The binder covered a largely acidic surface of a DUF3606 domain-containing protein from Pseudomonas, where strands lie beside helices and loops, with hydrophobic side chains among the carboxylates.

Target sequence: MSDERIEDCDQARYHAQLAEQLGITLEELEEWMVDEEELLDDAGHITGHAVHFLKSIPLDLRARVRGMAGEYTAHTGVVPLDEV

The starting design was a 64-residue minibinder that met this surface with two helices and their connecting loop: DDDEIIIKIIILIRELRETIRRILNRARKRKNKRDRAYVRRRIRRAIRLTTRKIIRIIREALAQ

In silico complex, binder last:
Amino acid sequence: MSDERIEDCDQARYHAQLAEQLGITLEELEEWMVDEEELLDDAGHITGHAVHFLKSIPLDLRARVRGMAGEYTAHTGVVPLDEV
Amino acid sequence: DDDEIIIKIIILIRELRETIRRILNRARKRKNKRDRAYVRRRIRRAIRLTTRKIIRIIREALAQ
């Protein structure tokens, strides 16, 4: 298995962990997420994630997302893959 | 119908460009402490997500 395929599998697990905290499906997250970034404390430890959605996200889906911190941004806490 | 597909793709590309610009602007500011390798991975991930969306739109249109 190439390194590229291994990274794709880890990415899917990572996205699934984000989707779980956001209260939406993995398919919904991957359809509407355009970017995510790690949130760090002053020591450089991951404290959570900011998930950025497409501005075209359906209003009914946006209403179901947990952790909305802006019009198109939701925050999650730490996910299991962060602690490896 | 073809016009709708093209408009969806154009919107996706515009949002990707805005996202990359946002990532690069934050990387220049001191608040983002991540290294250049992280920024590149983040940009690559954003491109991959957008590409997957575009491919899905095209595939669904061709299945019709």

All structures, and all judgments of whether a replacement helped or harmed binding, were computed rather than measured. Each candidate was built from the best design so far and compared with it.

## Candidate 1

Variant p.Leu12Pro+p.Leu49Tyr+p.Lys53Tyr was predicted to behave as a severely compromised binder. Binder Leu12 and Lys53 had rested against target Leu54, and binder Leu49 against target Met33, but the variant could not be placed reliably. Proline may have disrupted the first helix, or the tyrosines crowded the interface.

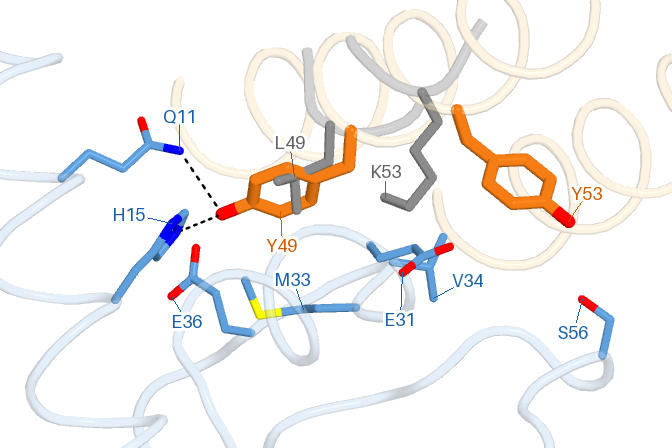
p.Leu49Tyr and p.Lys53Tyr near target Glu31, Met33 and Val34, with old side chains gray, new ones orange and target residues blue. In every panel, a dashed line is a polar contact in that particular model; the discussion ignores those that don't recur across predictions.

## Candidate 2

For p.Leu49Val, the computed verdict was a greatly improved binder. This second-helix side chain moved from target Met33 to Leu54 as the pose shifted, and binder Arg45 gained bonds to target Glu30 and the Met33 backbone. The shorter hydrophobic residue probably let the helix seat better, although some contacts elsewhere were lost. The replacement was kept.

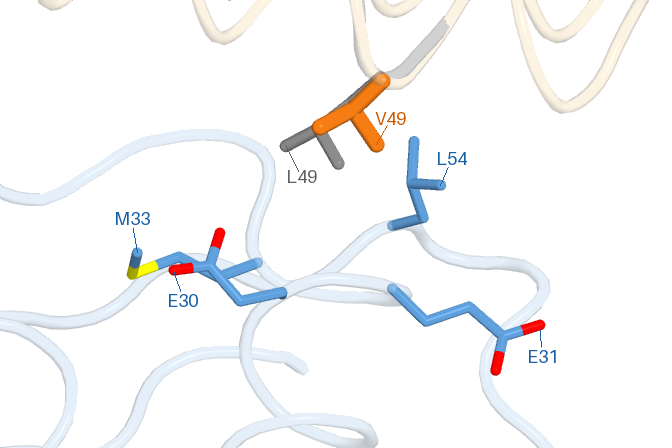
p.Leu49Val near target Met33 and Leu54, with the old binder laid onto the new pose.

## Candidate 3

The predicted affinity of p.Asn32Gln+p.Asp35Pro+p.Thr50Leu was essentially unaltered. Binder loop positions 32 and 35 made little or no contact before or after. Leu50 packed against target Val34 and Leu54, which threonine had only grazed, but the set brought no net benefit and was dropped.

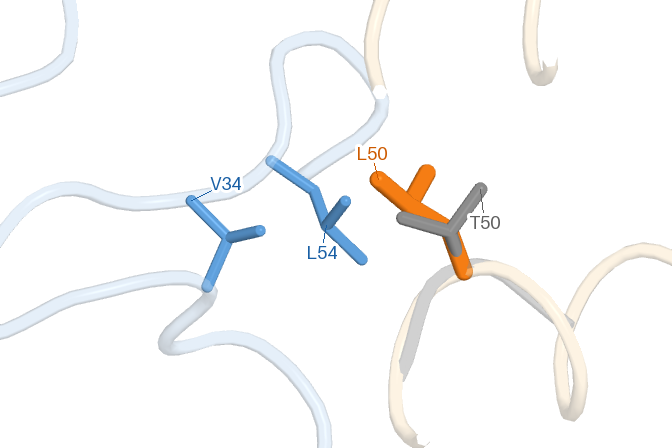
p.Thr50Leu beside target Val34 and Leu54.

## Candidate 4

With p.Arg34Tyr+p.Ala37Arg+p.Lys53Ala, predicted affinity rose. In the binder's loop, Tyr34 hydrogen-bonded to target Glu38, while Arg37 on the second helix formed a salt bridge with target Glu7, where alanine had made no lasting contact. Ala53 gave up lysine's bridge to target Glu31 and most of its packing. The new polar contacts may have outweighed such losses, and all three replacements were kept.

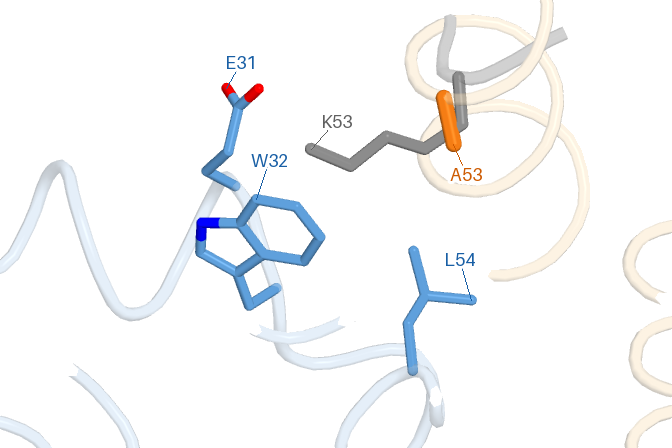
p.Lys53Ala near target Glu31, Trp32 and Leu54.

## Candidate 5

The model suggested that p.Lys31Pro would leave binding about the same. Neither side chain at this loop position engaged the target steadily, which probably explained the tolerance. It was not adopted here.

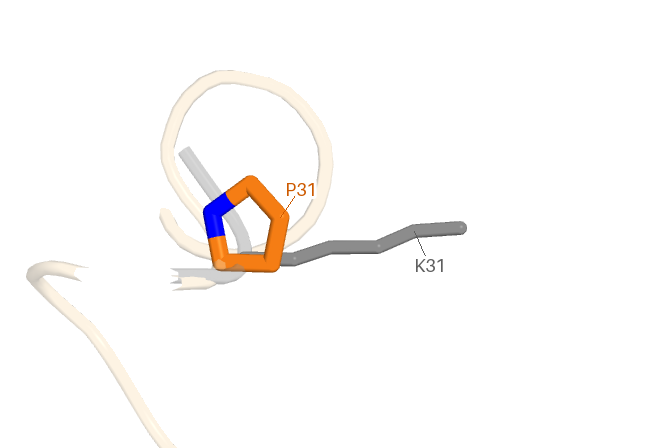
p.Lys31Pro, with no target residue close enough to draw.

## Candidate 6

Variant p.Lys33Arg behaved, in the prediction, as an equivalent binder. Arginine preserved the loop lysine's salt bridge to target Glu38 and packing on Leu40, adding a hydrogen bond to the Gly44 backbone. Either long cation apparently served, and lysine stayed.

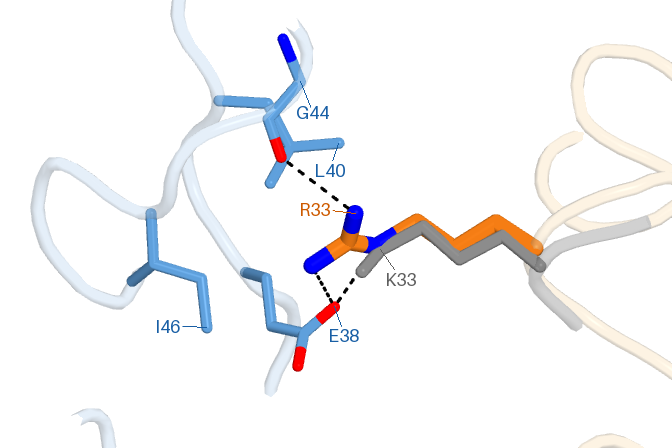
p.Lys33Arg among target Glu38, Leu40, Gly44 and Ile46.

## Candidate 7

The computed verdict on p.Glu15Gln+p.Ile23Glu+p.Ala53Gly was a badly impaired binder. In the first helix, Glu15 had packed on target Leu54 and Lys55 and hydrogen-bonded to the Lys55 backbone, while Ile23 had lain against target Asp35. No dependable pose remained. Losing the charge at 15, placing an acid beside Asp35 or loosening the second helix with glycine could each have contributed.

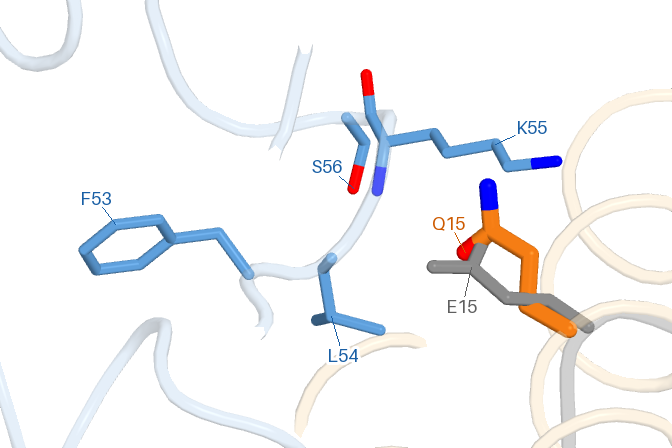
p.Glu15Gln near target Leu54 and Lys55, with the variant laid onto the earlier design's pose.

## Candidate 8

For p.Glu15Arg, predicted affinity was sharply compromised. This replacement alone left the binder without a convincing pose. Arginine cannot accept a backbone hydrogen bond as glutamate can, and its charge was probably unwelcome beside target Lys55.

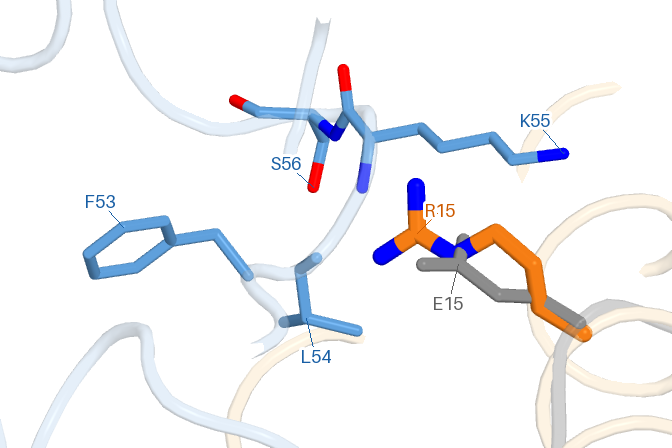
p.Glu15Arg near target Leu54 and Lys55, with the variant laid onto the earlier design's pose.

## Candidate 9

With p.Thr19Met, modelled affinity fell. Threonine in the first helix had packed against target Asp35, and methionine touched Val34 as well. The contacts did not explain the decline, but extra packing was evidently no guarantee of improvement.

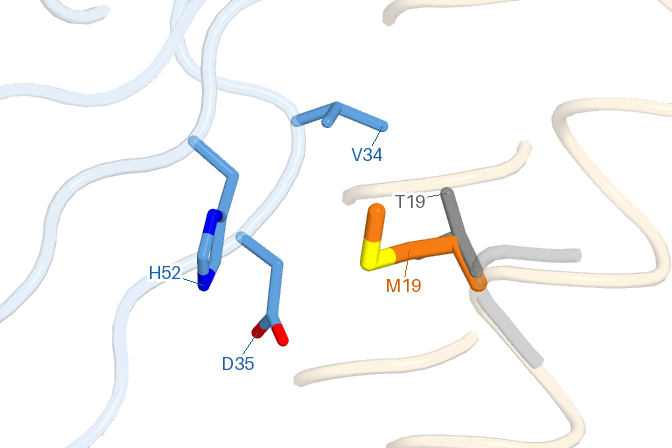
p.Thr19Met near target Val34, Asp35 and His52.

## Candidate 10

Binding was expected to improve with p.Lys31Pro+p.Arg45Asn+p.Arg52Gly. On the second helix, Asn45 kept arginine's hydrogen bond to the target Met33 backbone but lost its salt bridge to Glu30. Gly52 surrendered a bond to the Glu30 backbone, which binder Arg48 now supplied, and binder Arg42 reached target His15.

Pro31 remained out of contact and had been neutral alone, so the gain probably involved removing one or both arginines, perhaps relieving crowding among positive charges. All three replacements were carried forward.

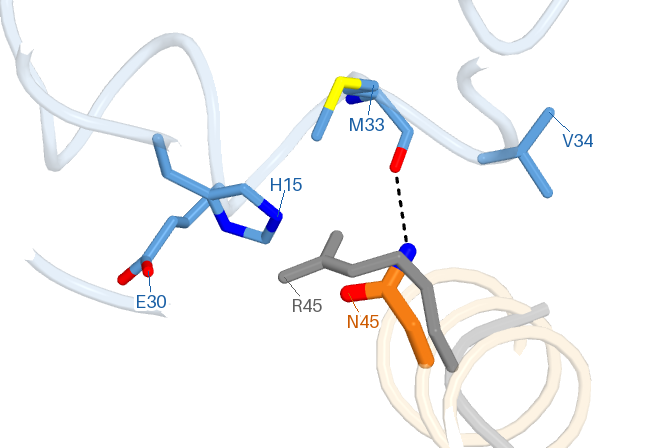
p.Arg45Asn near target His15, Glu30, Met33 and Val34.

## Candidate 11

Variant p.Arg30Ser+p.Arg37His+p.Ala46Met was modelled as a much poorer binder. Ser30 lost the loop's arginine packing on target Leu40, and His37, shorter than arginine and mostly uncharged, lost the bridge to target Glu7. Met46 gained packing on target Val34, though binder Val49 lost it. The damage could not be assigned to any one replacement.

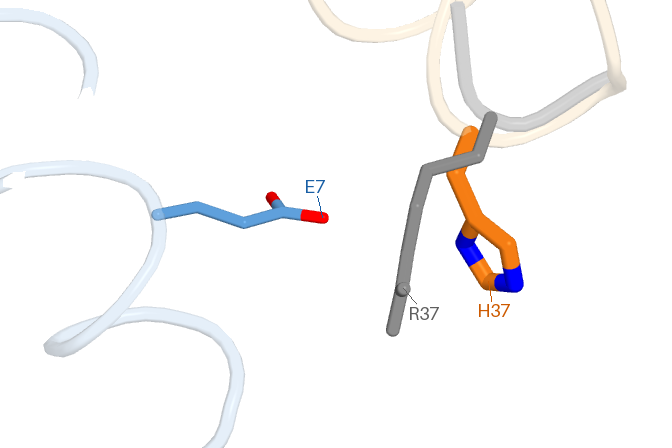
p.Arg37His beside target Glu7.

## Candidate 12

For p.Lys33Arg on the newer background, the predicted verdict was an equivalent binder. Arginine again held target Glu38 and Leu40 and reached the Gly44 backbone. The extra bond still brought no clear advantage, and lysine was retained.

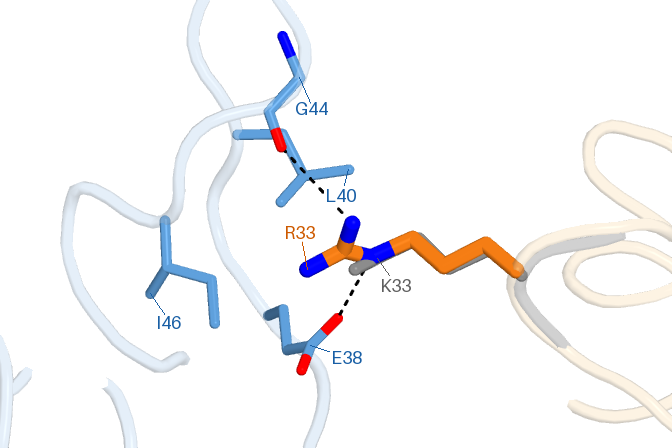
p.Lys33Arg near target Glu38, Leu40 and Gly44.

## Candidate 13

The computed affinity of p.Thr19His was about unchanged. Histidine kept threonine's packing on target Val34 but not Asp35, which gained a salt bridge from binder Arg42. Bulk alone therefore seemed unlikely to explain the methionine result. Threonine stayed.

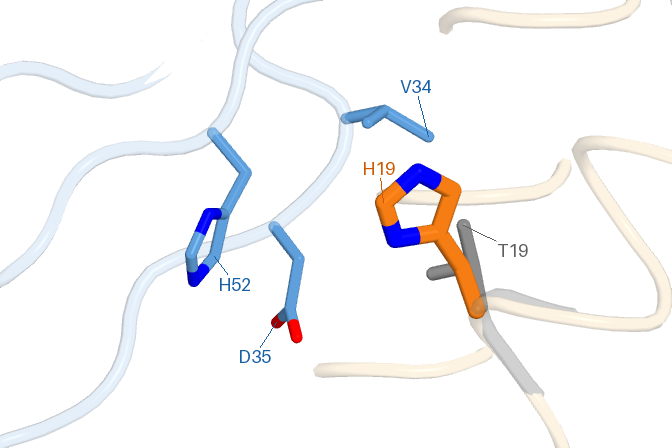
p.Thr19His near target Val34, Asp35 and His52.

## Candidate 14

With p.Val49His, predicted affinity fell steeply. Valine had by now nestled among target Trp32, Met33, Val34 and Leu54. Histidine hydrogen-bonded to the Glu30 and Met33 backbone but lost Trp32 and Leu54. A larger, polar ring apparently fitted this hydrophobic patch poorly.

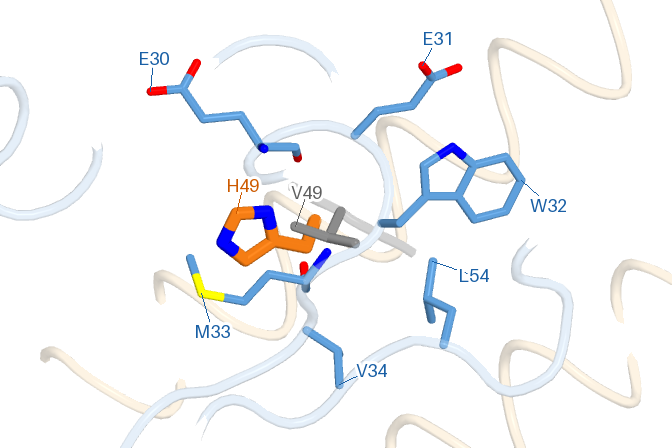
p.Val49His among target Glu30, Trp32, Met33, Val34 and Leu54.

## Candidate 15

The prediction for p.Glu15Gln+p.Arg41Asp+p.Ala46Ser was that binding would be heavily compromised. The binder adopted a different pose, with Gln15 against target Ile46 instead of Leu54 and Lys55. Asp41 lost arginine's packing on target Gln11 and brought negative charge toward an acidic surface, while Ser46 made no lasting contact. Their separate effects were unresolved.

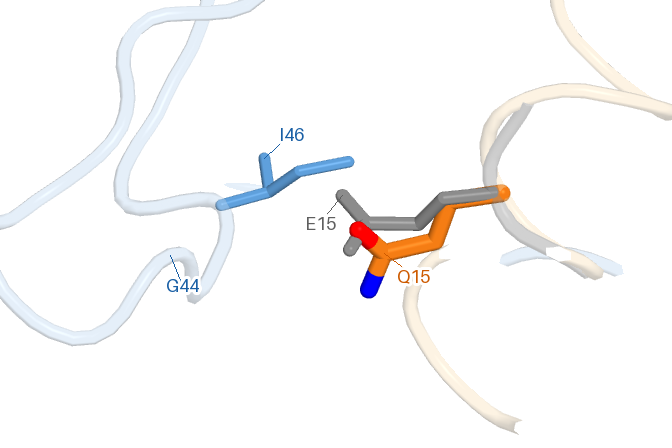
p.Glu15Gln near target Gly44 and Ile46, with the old binder laid onto the new pose.

## Candidate 16

Variant p.Glu15Asp+p.Arg22Tyr+p.Arg37Ser was predicted to behave as a weaker binder. Asp15 kept the negative charge and touched target Lys55, but lost the backbone bond and Leu54, probably through shorter reach. Tyr22 traded a salt bridge with target Asp35 for packing and a hydrogen bond to Glu37. Ser37 lost target Glu7. Any of these might have contributed.

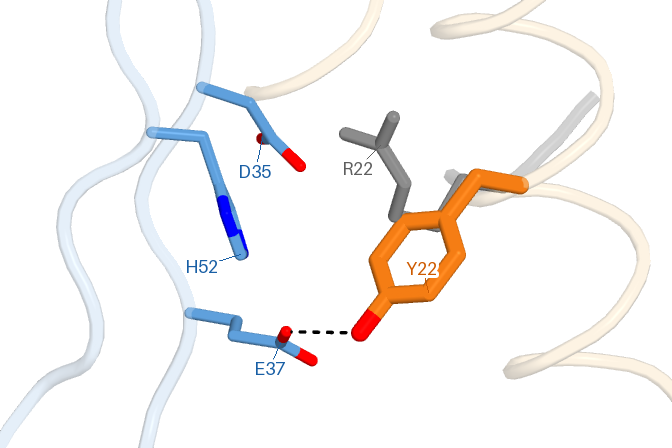
p.Arg22Tyr near target Asp35, Glu37 and His52.

## What the target wanted

Candidate 10 was the best overall, with a confidently modelled interface and far better predicted binding than the start. It carried p.Lys31Pro+p.Arg34Tyr+p.Ala37Arg+p.Arg45Asn+p.Leu49Val+p.Arg52Gly+p.Lys53Ala.

Final sequence: DDDEIIIKIIILIRELRETIRRILNRARKRPNKYDRRYVRRRIRNAIRVTTGAIIRIIREALAQ

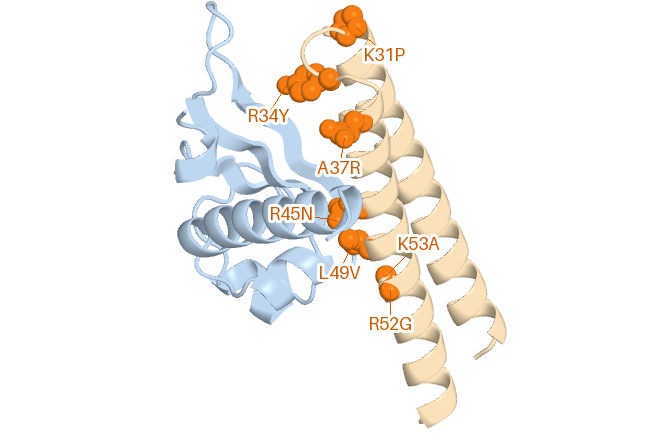
The final complex, with the target pale blue, the binder pale orange and side chains that differ from the start as orange spheres.

The predictions favored, most clearly, a small hydrophobic residue at binder position 49, against target Trp32, Met33, Val34 and Leu54, and glutamate at 15, against target Leu54 and the Lys55 backbone. Around these, the favored design set long cations against target acids: Arg22 and Arg26 at Asp35, Lys33 or arginine at Glu38, Arg37 at Glu7, Arg42 at Glu36, Arg44 at Glu4 and Asp8, and Arg56 at Glu31. Binder Tyr34 and Asn45 supplied neutral hydrogen bonds, although their benefit, like that of Arg37, was never isolated.

The predictions disfavored rings at 49, methionine at 19 and arginine at 15, and every combination that replaced Glu15 or Arg37 also fared worse. Neither more positive charge nor more contact was reliably better: the models preferred side chains whose size and charge suited their particular patch of the target.